The target is a DUF2695 domain-containing protein from Phycicoccus sp.

Target sequence: MVGSVEEPKGELITLSESMTSPRGSECLFCYTYRMLSGLGCNGTLLWAARWRDLRAPRAKALERRLGDRGGYCDCEIFMNGWTASPTVTTYDFETDEEVWPNPMPACPGARRWSTQPCPLWLPISRQGGAW

Starting binder sequence: NKKIKIIFIFYLFMQIVLEKLQNSMTKEEKEIYLELLQEEAEDIEYLIDEEEDEDSDEEMIRLLDEMLENYEELMEIIERAQ

Computed backbone of the complex, before any changes:
């Protein structure tokens, strides 16, 4: 009677880890966007840091480098720092807006240990330029 | 000049680490060098990003990419070393 309660716990942990793991050579930004879209942002760099811990554990400056572009939580990475490449978006002239695909295409991959985006993402440029 | 500095550091690191690999590394040495190489590779990636943001110098971008590939290969070798 009591023993059956504890047996599903290990399966739930394994499934949770599988659902929140980076896929193949998925880059930091594709992973973080996928987690953000599916599970949301808690106001921190939770997903970006999880990716780092699993794929580039020695990238100890990640939070500083993301913060340099205004990314202080997972959602701010995409609000302030990086945007989808025009090669994958479409323009809707009814709304005068660039429309991102839903879902994003499969990540083409990133260099091993690299925290830089794959070609699906571009830095939001402005920032250092004219200002 | 930031670019000249990073090229100079690249040659210095490659020389030092390759020499260490021939003489074997302790576990602690491997981790120190892997962390240093990670930081240098990230600095190279930032320089590539800056170069693409300005009037880009395609020769400089090619050089930085080649340096980055060499660092990544070295990190793999160090990680596998007994």
């Amino acid at each position: 009677m009591v023993g059956s309660v504890e047996e599903p716990k290990g399966e739930l942990i394994t499934l949770s880890e599988s659902m929140t793991s980076p896929r193949g050579s998925e880059c930091l930004f594709c992973y973080t966007y996928r987690m953000l879209s599916g599970l949301g942002c808690n106001g921190t760099l939770l997903w970006a840091a999880r990716w780092r811990d699993l794929r580039a554990p020695r990238a100890k400056a990640l939070e500083r480098r993301l913060g340099d572009r205004g990314g202080y939580c997972d959602c701010e990475i995409f609000m302030n720092g990086w945007t989808a490449s025009p090669t994958v978006t479409t323009y809707d002239f009814e709304t005068d807006e660039e429309v991102w695909p839903n879902p994003m295409p499969a990540c083409p991959g990133a260099r091993r240990w690299s925290t830089q985006p794959c070609p699906l993402w571009l830095p939001i440029s402005r920032q250092g330029g004219a200002w | 000049n930031k670019k000249i500095k990073i090229i100079f550091i690249f040659y210095l690191f490659m020389q030092i680490v390759l020499e260490k690999l021939q003489n074997s590394m302790t576990k602690e040495e491997k981790e120190i060098y892997l962390e240093l190489l990670q930081e240098e590779a990230e600095d190279i990636e930032y320089l590539i990003d800056e170069e693409e943001d300005e009037d880009s110098d395609e020769e400089m971008i090619r050089l930085l990419d080649e340096m980055l590939e060499n660092y990544e290969e070295l990190m793999e070798i160090i990680e596998r070393a007994q």

All structures and outcomes here are computed rather than measured, with effects on binding inferred from how the modelled complexes rate.

## Positions 46, 69 and 72

What happens when the binder's tyrosine 46 is mutated to aspartate in helix 2, along with glutamate 69 to aspartate and glutamate 72 to serine in helix 3?

Result: The combination is predicted to be neutral. Asp46 replaces the ring's contact with the target's Arg65 with salt bridges to Arg64 and Arg65, and Asp69 pairs with the target's Arg111. Ser72, however, gives up its bridge to Arg111. With other charge pairs also shifting, gains and losses may cancel. The starting design stays.

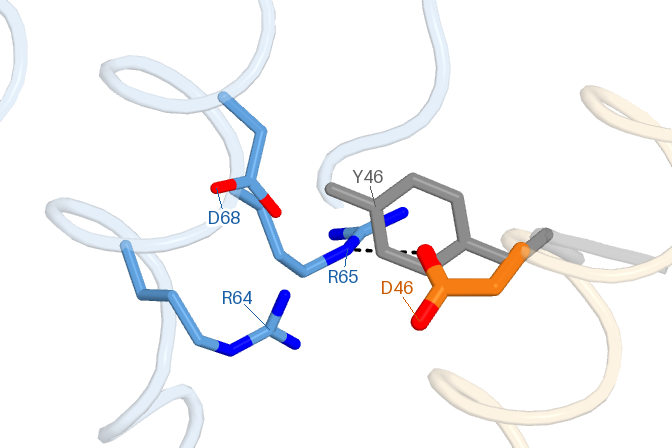
Tyrosine 46 to aspartate near the target's Arg64, Arg65 and Asp68, with the old side chain in gray, the new one in orange and target residues in blue. The close-ups each come from a single predicted structure, whose polar contacts are dashed; a bond that most other predictions lack is treated as absent in the text.

## Alanine at 53

What does aspartate 53 to alanine do in helix 2?

Result: It is predicted to strengthen binding greatly. Asp53 has no stable partner, whereas alanine's methyl group rests against the target's Pro123, a nonpolar ring that probably suits it better than a carboxylate. The binder's Glu42 also trades a salt bridge with the target's Arg65 for hydrogen bonds to the backbone of Lys60 and Ala61. This becomes the best design so far.

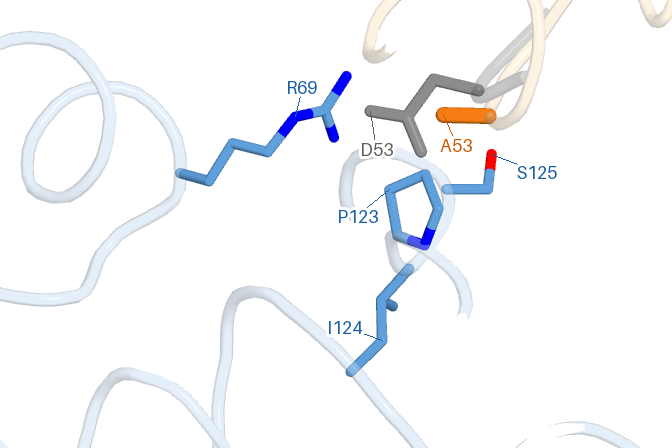
Aspartate 53 to alanine near the target's Arg69, Pro123, Ile124 and Ser125, with the old binder laid onto the new pose.

## Glutamate at 38

How does the binder respond to glutamine 38 to glutamate in helix 2?

Result: The modelled interaction gets much weaker, and the variant cannot be placed reliably. Gln38 lies against the target's Arg58 and Ala59, and in the starting model it hydrogen-bonds to the backbone of Trp113. Glutamate has nearly the same shape but cannot donate a hydrogen bond, which may be the problem. Gln38 stays.

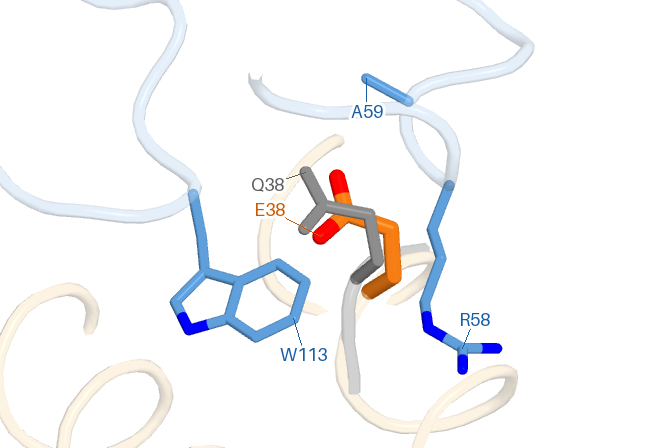
Glutamine 38 to glutamate near the target's Arg58, Ala59 and Trp113.

## Positions 42, 72 and 80

What about glutamate 42 to methionine in helix 2, with glutamate 72 to aspartate and arginine 80 to phenylalanine in helix 3?

Result: The trio is predicted to be strongly deleterious and is dropped. No dependable docking emerges. Methionine cannot reproduce Glu42's hydrogen bonds to the target backbone from Lys60 to Leu62, and a shorter acid at 72 might miss the target's Arg111. Arg80 has no regular partner to lose. The blame cannot be assigned to one mutation.

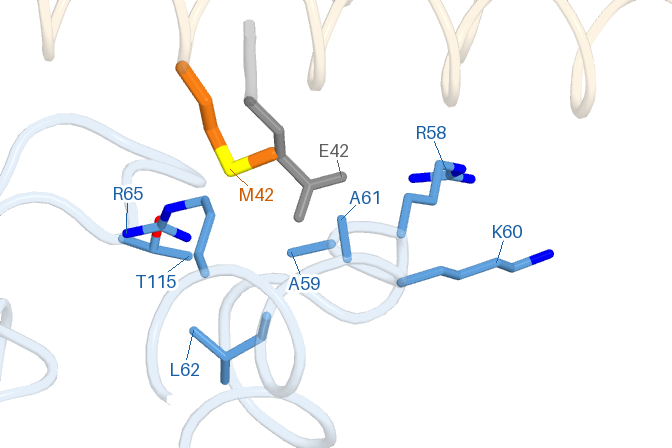
Glutamate 42 to methionine near the target's Arg58 to Leu62, Arg65 and Thr115.

## Tyrosine at 72

What follows from glutamate 72 to tyrosine alone?

Result: Binding is predicted to strengthen. The salt bridge to the target's Arg111 goes, but the ring lies across Arg111, Trp113 and Ser114. Aromatic rings sit well against arginine and tryptophan, so the broader contact probably outweighs the lost charge pair. Tyr72 joins Ala53 in the best design so far.

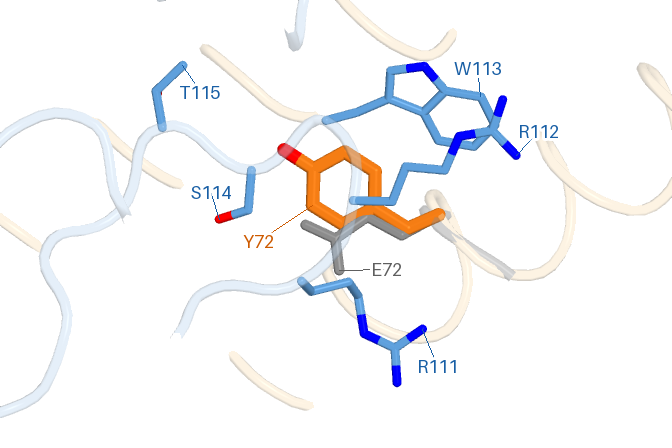
Glutamate 72 to tyrosine beside the target's loop from Arg111 to Thr115.

## Positions 38, 42 and 69

How do glutamine 38 to leucine, glutamate 42 to aspartate and glutamate 69 to tyrosine fare together?

Result: They are predicted to weaken binding sharply, leaving the binder's position uncertain. Leucine cannot make Gln38's hydrogen bond to the target's Trp113 backbone, aspartate may fall short of the backbone around Ala61, and tyrosine cannot keep Glu69's salt bridge to Arg111. Any of these could matter, and none is kept.

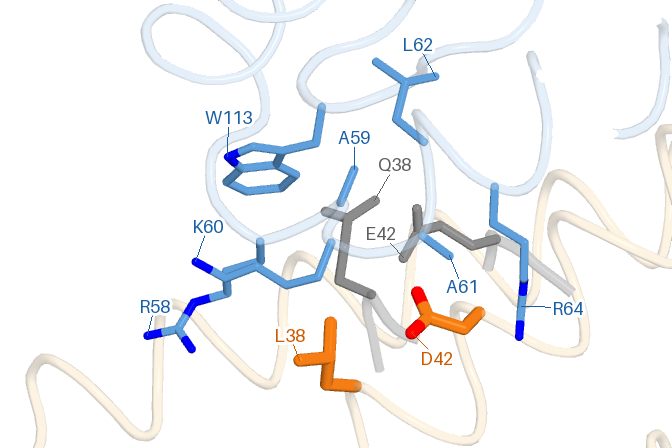
Glutamate 42 to aspartate and glutamine 38 to leucine near the target's Arg58 to Leu62, Arg64 and Trp113.

## Isoleucine at 34

What is the effect of leucine 34 to isoleucine in helix 2?

Result: A large loss of binding is predicted, with no trustworthy model of the complex. Leu34 leans on the target's Arg58. Isoleucine is just as nonpolar but branches closer to the backbone, which may spoil the fit or the helix. The contacts alone do not explain so large an effect. Leu34 stays.

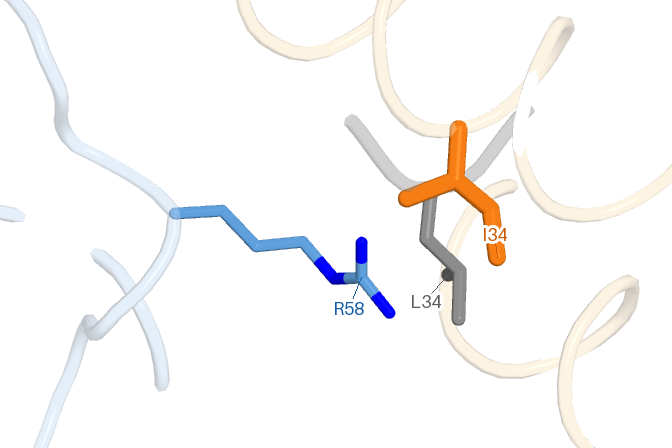
Leucine 34 to isoleucine beside the target's Arg58.

## Proline at 79

What does glutamate 79 to proline do near the end of helix 3?

Result: This mutation is predicted to be highly deleterious. Glu79 forms a salt bridge with the target's Arg112 and touches Trp113, and proline does neither. The binder's Glu76 takes over Arg112 but leaves Trp113. Proline also lacks the backbone NH that a helix relies on, so it may distort this turn. Glu79 is retained.

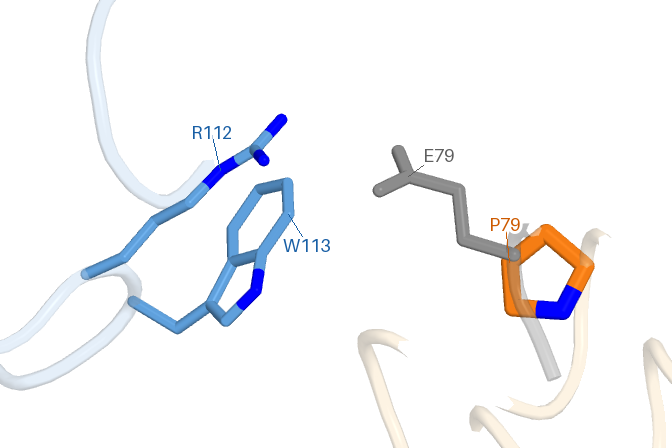
Glutamate 79 to proline near the target's Arg112 and Trp113.

## Positions 34 and 49

What if helix 2 carries both leucine 34 to tyrosine and aspartate 49 to serine?

Result: The modelled interaction becomes far weaker, and no clear binding arrangement is found. Serine removes the charge that pairs Asp49 with the target's Arg65, while tyrosine may be too bulky for Leu34's place against Arg58. Their effects cannot be separated, and both are discarded.

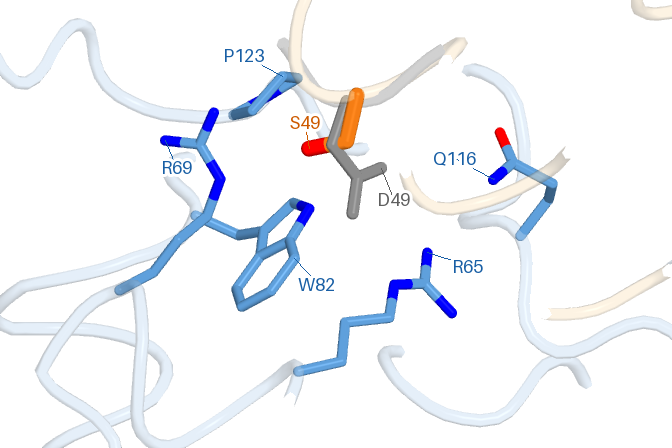
Aspartate 49 to serine near the target's Arg65, Arg69, Trp82, Gln116 and Pro123, with the variant laid onto the earlier design's pose.

## Arginine at 50

How does glutamate 50 to arginine affect helix 2's contacts?

Result: It is predicted to weaken binding substantially. Glu50 pairs with the target's Arg126, whereas arginine finds no lasting partner, probably because like charges repel. The binder's Tyr46 also loses its hold on the target's Arg65 and Asp68. Glu50 stays.

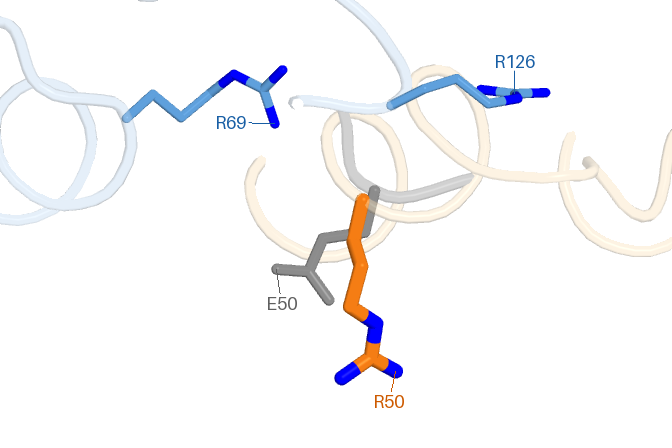
Glutamate 50 to arginine near the target's Arg69 and Arg126.

## Glycine at 53

What comes of alanine 53 to glycine?

Result: The modelled interaction gets weaker. Ala53 touches the target's Pro123 and makes a backbone-mediated hydrogen bond with Ser125, while glycine only grazes Ser125. The methyl group seems to be useful, and glycine's flexibility may also loosen the helix. Alanine is kept.

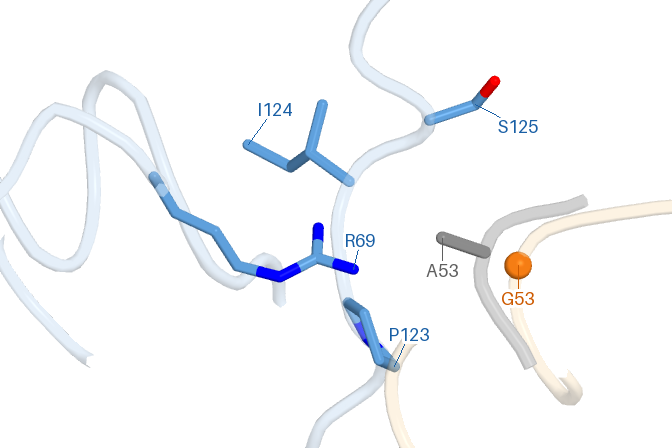
Alanine 53 to glycine near the target's Arg69, Pro123, Ile124 and Ser125.

## Positions 42 and 76

What happens with glutamate 42 to glutamine in helix 2 and glutamate 76 to aspartate in helix 3?

Result: The pair is predicted to be beneficial. Gln42 still rests on the target's Ala59 and Ala61 and hydrogen-bonds to the backbone of Lys60 and Ala61, though no longer Leu62. Where Glu76 simply touches the target's Trp113, Asp76 hydrogen-bonds to it and forms salt bridges with Arg111 and Arg112. That network is a plausible source of the gain, but neither mutation is tested alone. Both enter the best design so far.

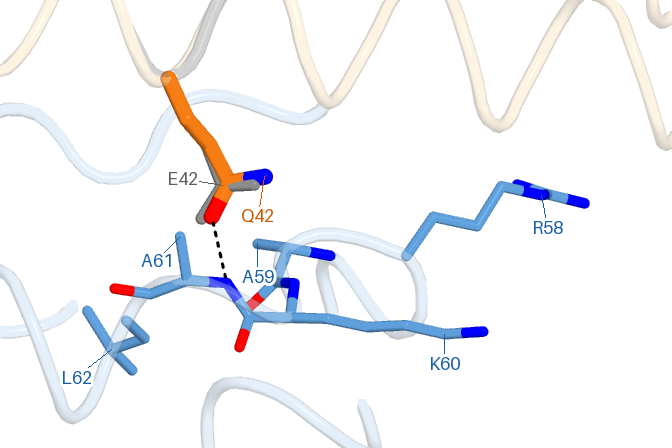
Glutamate 42 to glutamine beside the target's Arg58 to Leu62.

## Positions 38 and 54

How do glutamine 38 to histidine and glutamate 54 to aspartate, both in helix 2, compare with the best design so far?

Result: Weaker binding is predicted. His38 touches the target's Arg58 and Trp113 but loses Ala59 and the hydrogen bond to Trp113's backbone. Asp54 turns glancing contacts into hydrogen bonds with the target's Ser125 and the backbone of Arg126. The loss at 38 may outweigh that gain, though the pair cannot settle it. Neither is carried forward.

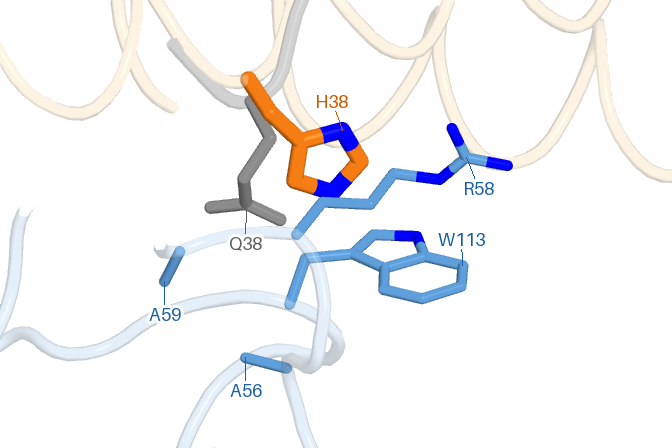
Glutamine 38 to histidine near the target's Ala56, Arg58, Ala59 and Trp113.

## Alanine at 28

What does glutamate 28 to alanine do early in helix 2?

Result: It is predicted to be neutral. Neither side chain makes consistent contact with the target, which probably explains the indifference. Glu28 remains.

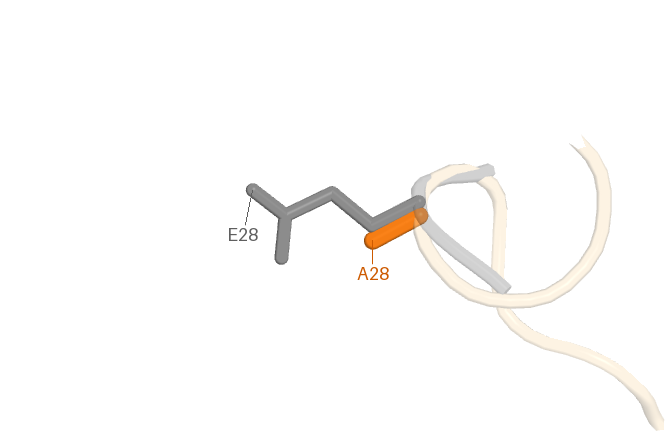
Glutamate 28 to alanine, with no target residue close enough to draw.

## Positions 53, 68 and 72

What about alanine 53 to glutamine, together with leucine 68 to asparagine and tyrosine 72 to threonine in helix 3?

Result: The modelled interaction weakens greatly. Gln53 loses the target's Pro123, and Asn68 exchanges contact with Gln116 for a hydrogen bond to Arg111. Thr72 reaches only Trp113, and the binder's Glu69 and Asp76 lose their bridges to Arg111, although Asp65 gains one. Reduced packing at both sites is a likely cause, and the variant is set aside.

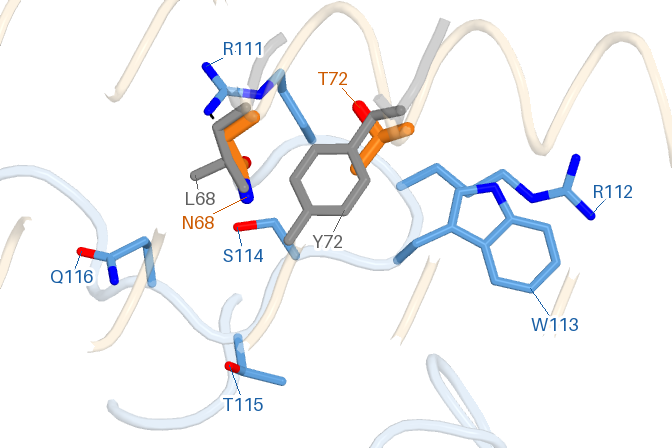
Tyrosine 72 to threonine and leucine 68 to asparagine beside the target's Arg111 to Gln116.

## Lysine at 38

How does glutamine 38 to lysine fare?

Result: The mutation is predicted to be severely deleterious, and the models give no reliable placement. Lysine would bring a positive charge next to the target's Arg58. Since glutamate also fares badly, the site seems to favor glutamine's neutral amide and its hydrogen bond to the target's Trp113 backbone. Gln38 stays.

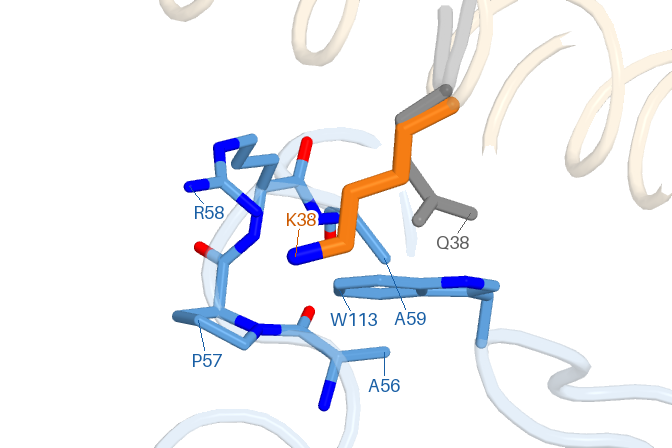
Glutamine 38 to lysine near the target's Ala56 to Ala59 and Trp113, with the variant laid onto the earlier design's pose.

## Leucine at 53

What is the effect of alanine 53 to leucine?

Result: Binding is predicted to weaken a great deal. Leucine touches the target's Ser125 but loses Pro123, and the binder's Asp76 loses its bridge to the target's Arg111. Taken with aspartate, glycine and glutamine, this suggests a space that fits a methyl group and little more. Ala53 stays.

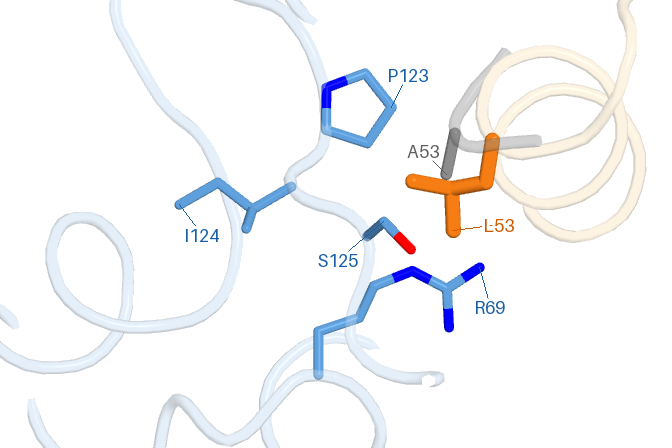
Alanine 53 to leucine near the target's Arg69, Pro123, Ile124 and Ser125.

## Positions 48, 65 and 70

What follows from isoleucine 48 to valine in helix 2, with aspartate 65 to glutamine and asparagine 70 to valine in helix 3?

Result: The modelled interaction gets stronger. Val48 only brushes the target's Gln116, which isoleucine lies against, while position 65 goes from no steady partner to a hydrogen bond with it. The smaller valine may make room for this pairing of amides. Position 70 stays clear of the target. No single mutation can be credited, and all three join the best design so far.

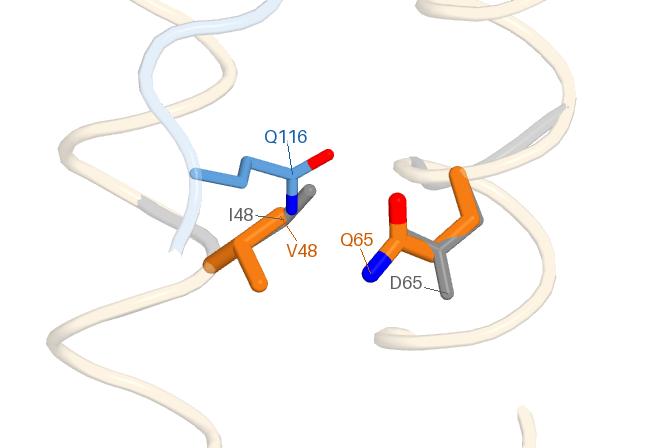
Isoleucine 48 to valine and aspartate 65 to glutamine beside the target's Gln116.

## Methionine at 34

What does leucine 34 to methionine do?

Result: Predicted binding is essentially unchanged. Methionine keeps the contact with the target's Arg58 and also reaches Trp113, without a clear benefit. Its flexible chain may adapt where isoleucine, and perhaps tyrosine, cannot. Leu34 is retained.

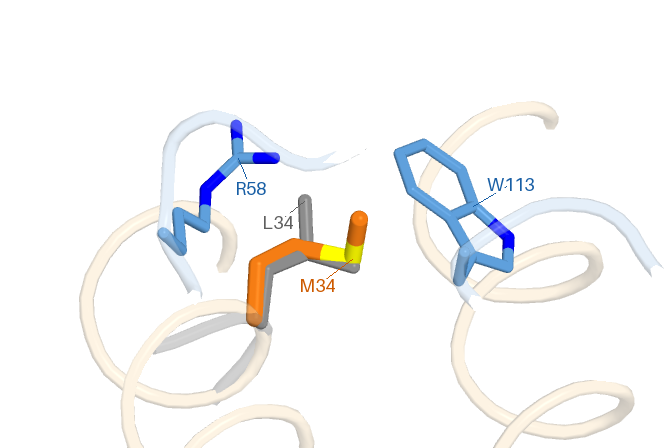
Leucine 34 to methionine near the target's Arg58 and Trp113.

## The final design

The best design overall carries Gln42, Val48, Ala53, Gln65, Val70, Tyr72 and Asp76. It is predicted to bind far more strongly than the starting design, with a confidently modelled interface.

Final sequence: NKKIKIIFIFYLFMQIVLEKLQNSMTKEEKEIYLELLQEEAQDIEYLVDEEEAEDSDEEMIRLLQEMLEVYYELMDIIERAQ

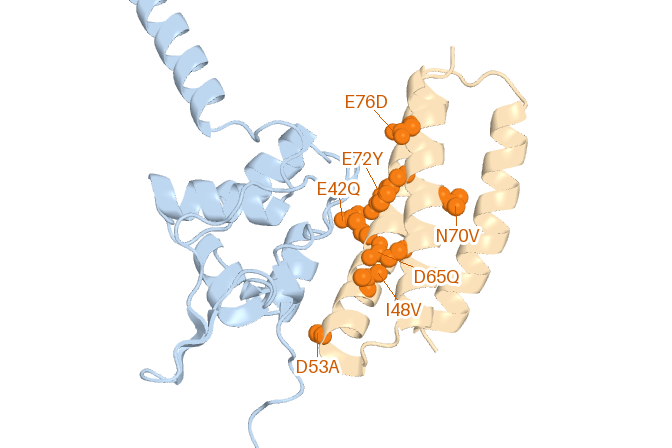
The final complex, with the target in pale blue, the binder in pale orange and side chains that differ from the start as orange spheres.

## What this target wants

The predictions favor acidic side chains facing the target's arginines. On binder helix 2, Glu31 meets Arg58, Glu45 and Asp49 meet Arg65, and Glu50 meets Arg126. On helix 3, Glu69, Asp76 and Glu79 engage Arg111 and Arg112.

Between the charges, the models favor a close fit. Binder position 53 suits alanine against the target's Pro123, position 72 suits tyrosine across Arg111 to Ser114, and position 34 accepts leucine or methionine against Arg58. Glutamine at 38, and glutamine or glutamate at 42, supply hydrogen bonds to the target's backbone. Gln65 adds one to the target's Gln116, though its benefit is seen only in combination.

The predictions argue against either charge at 38, arginine at 50, isoleucine at 34, proline at 79, and anything tried at 53 that is larger or smaller than alanine.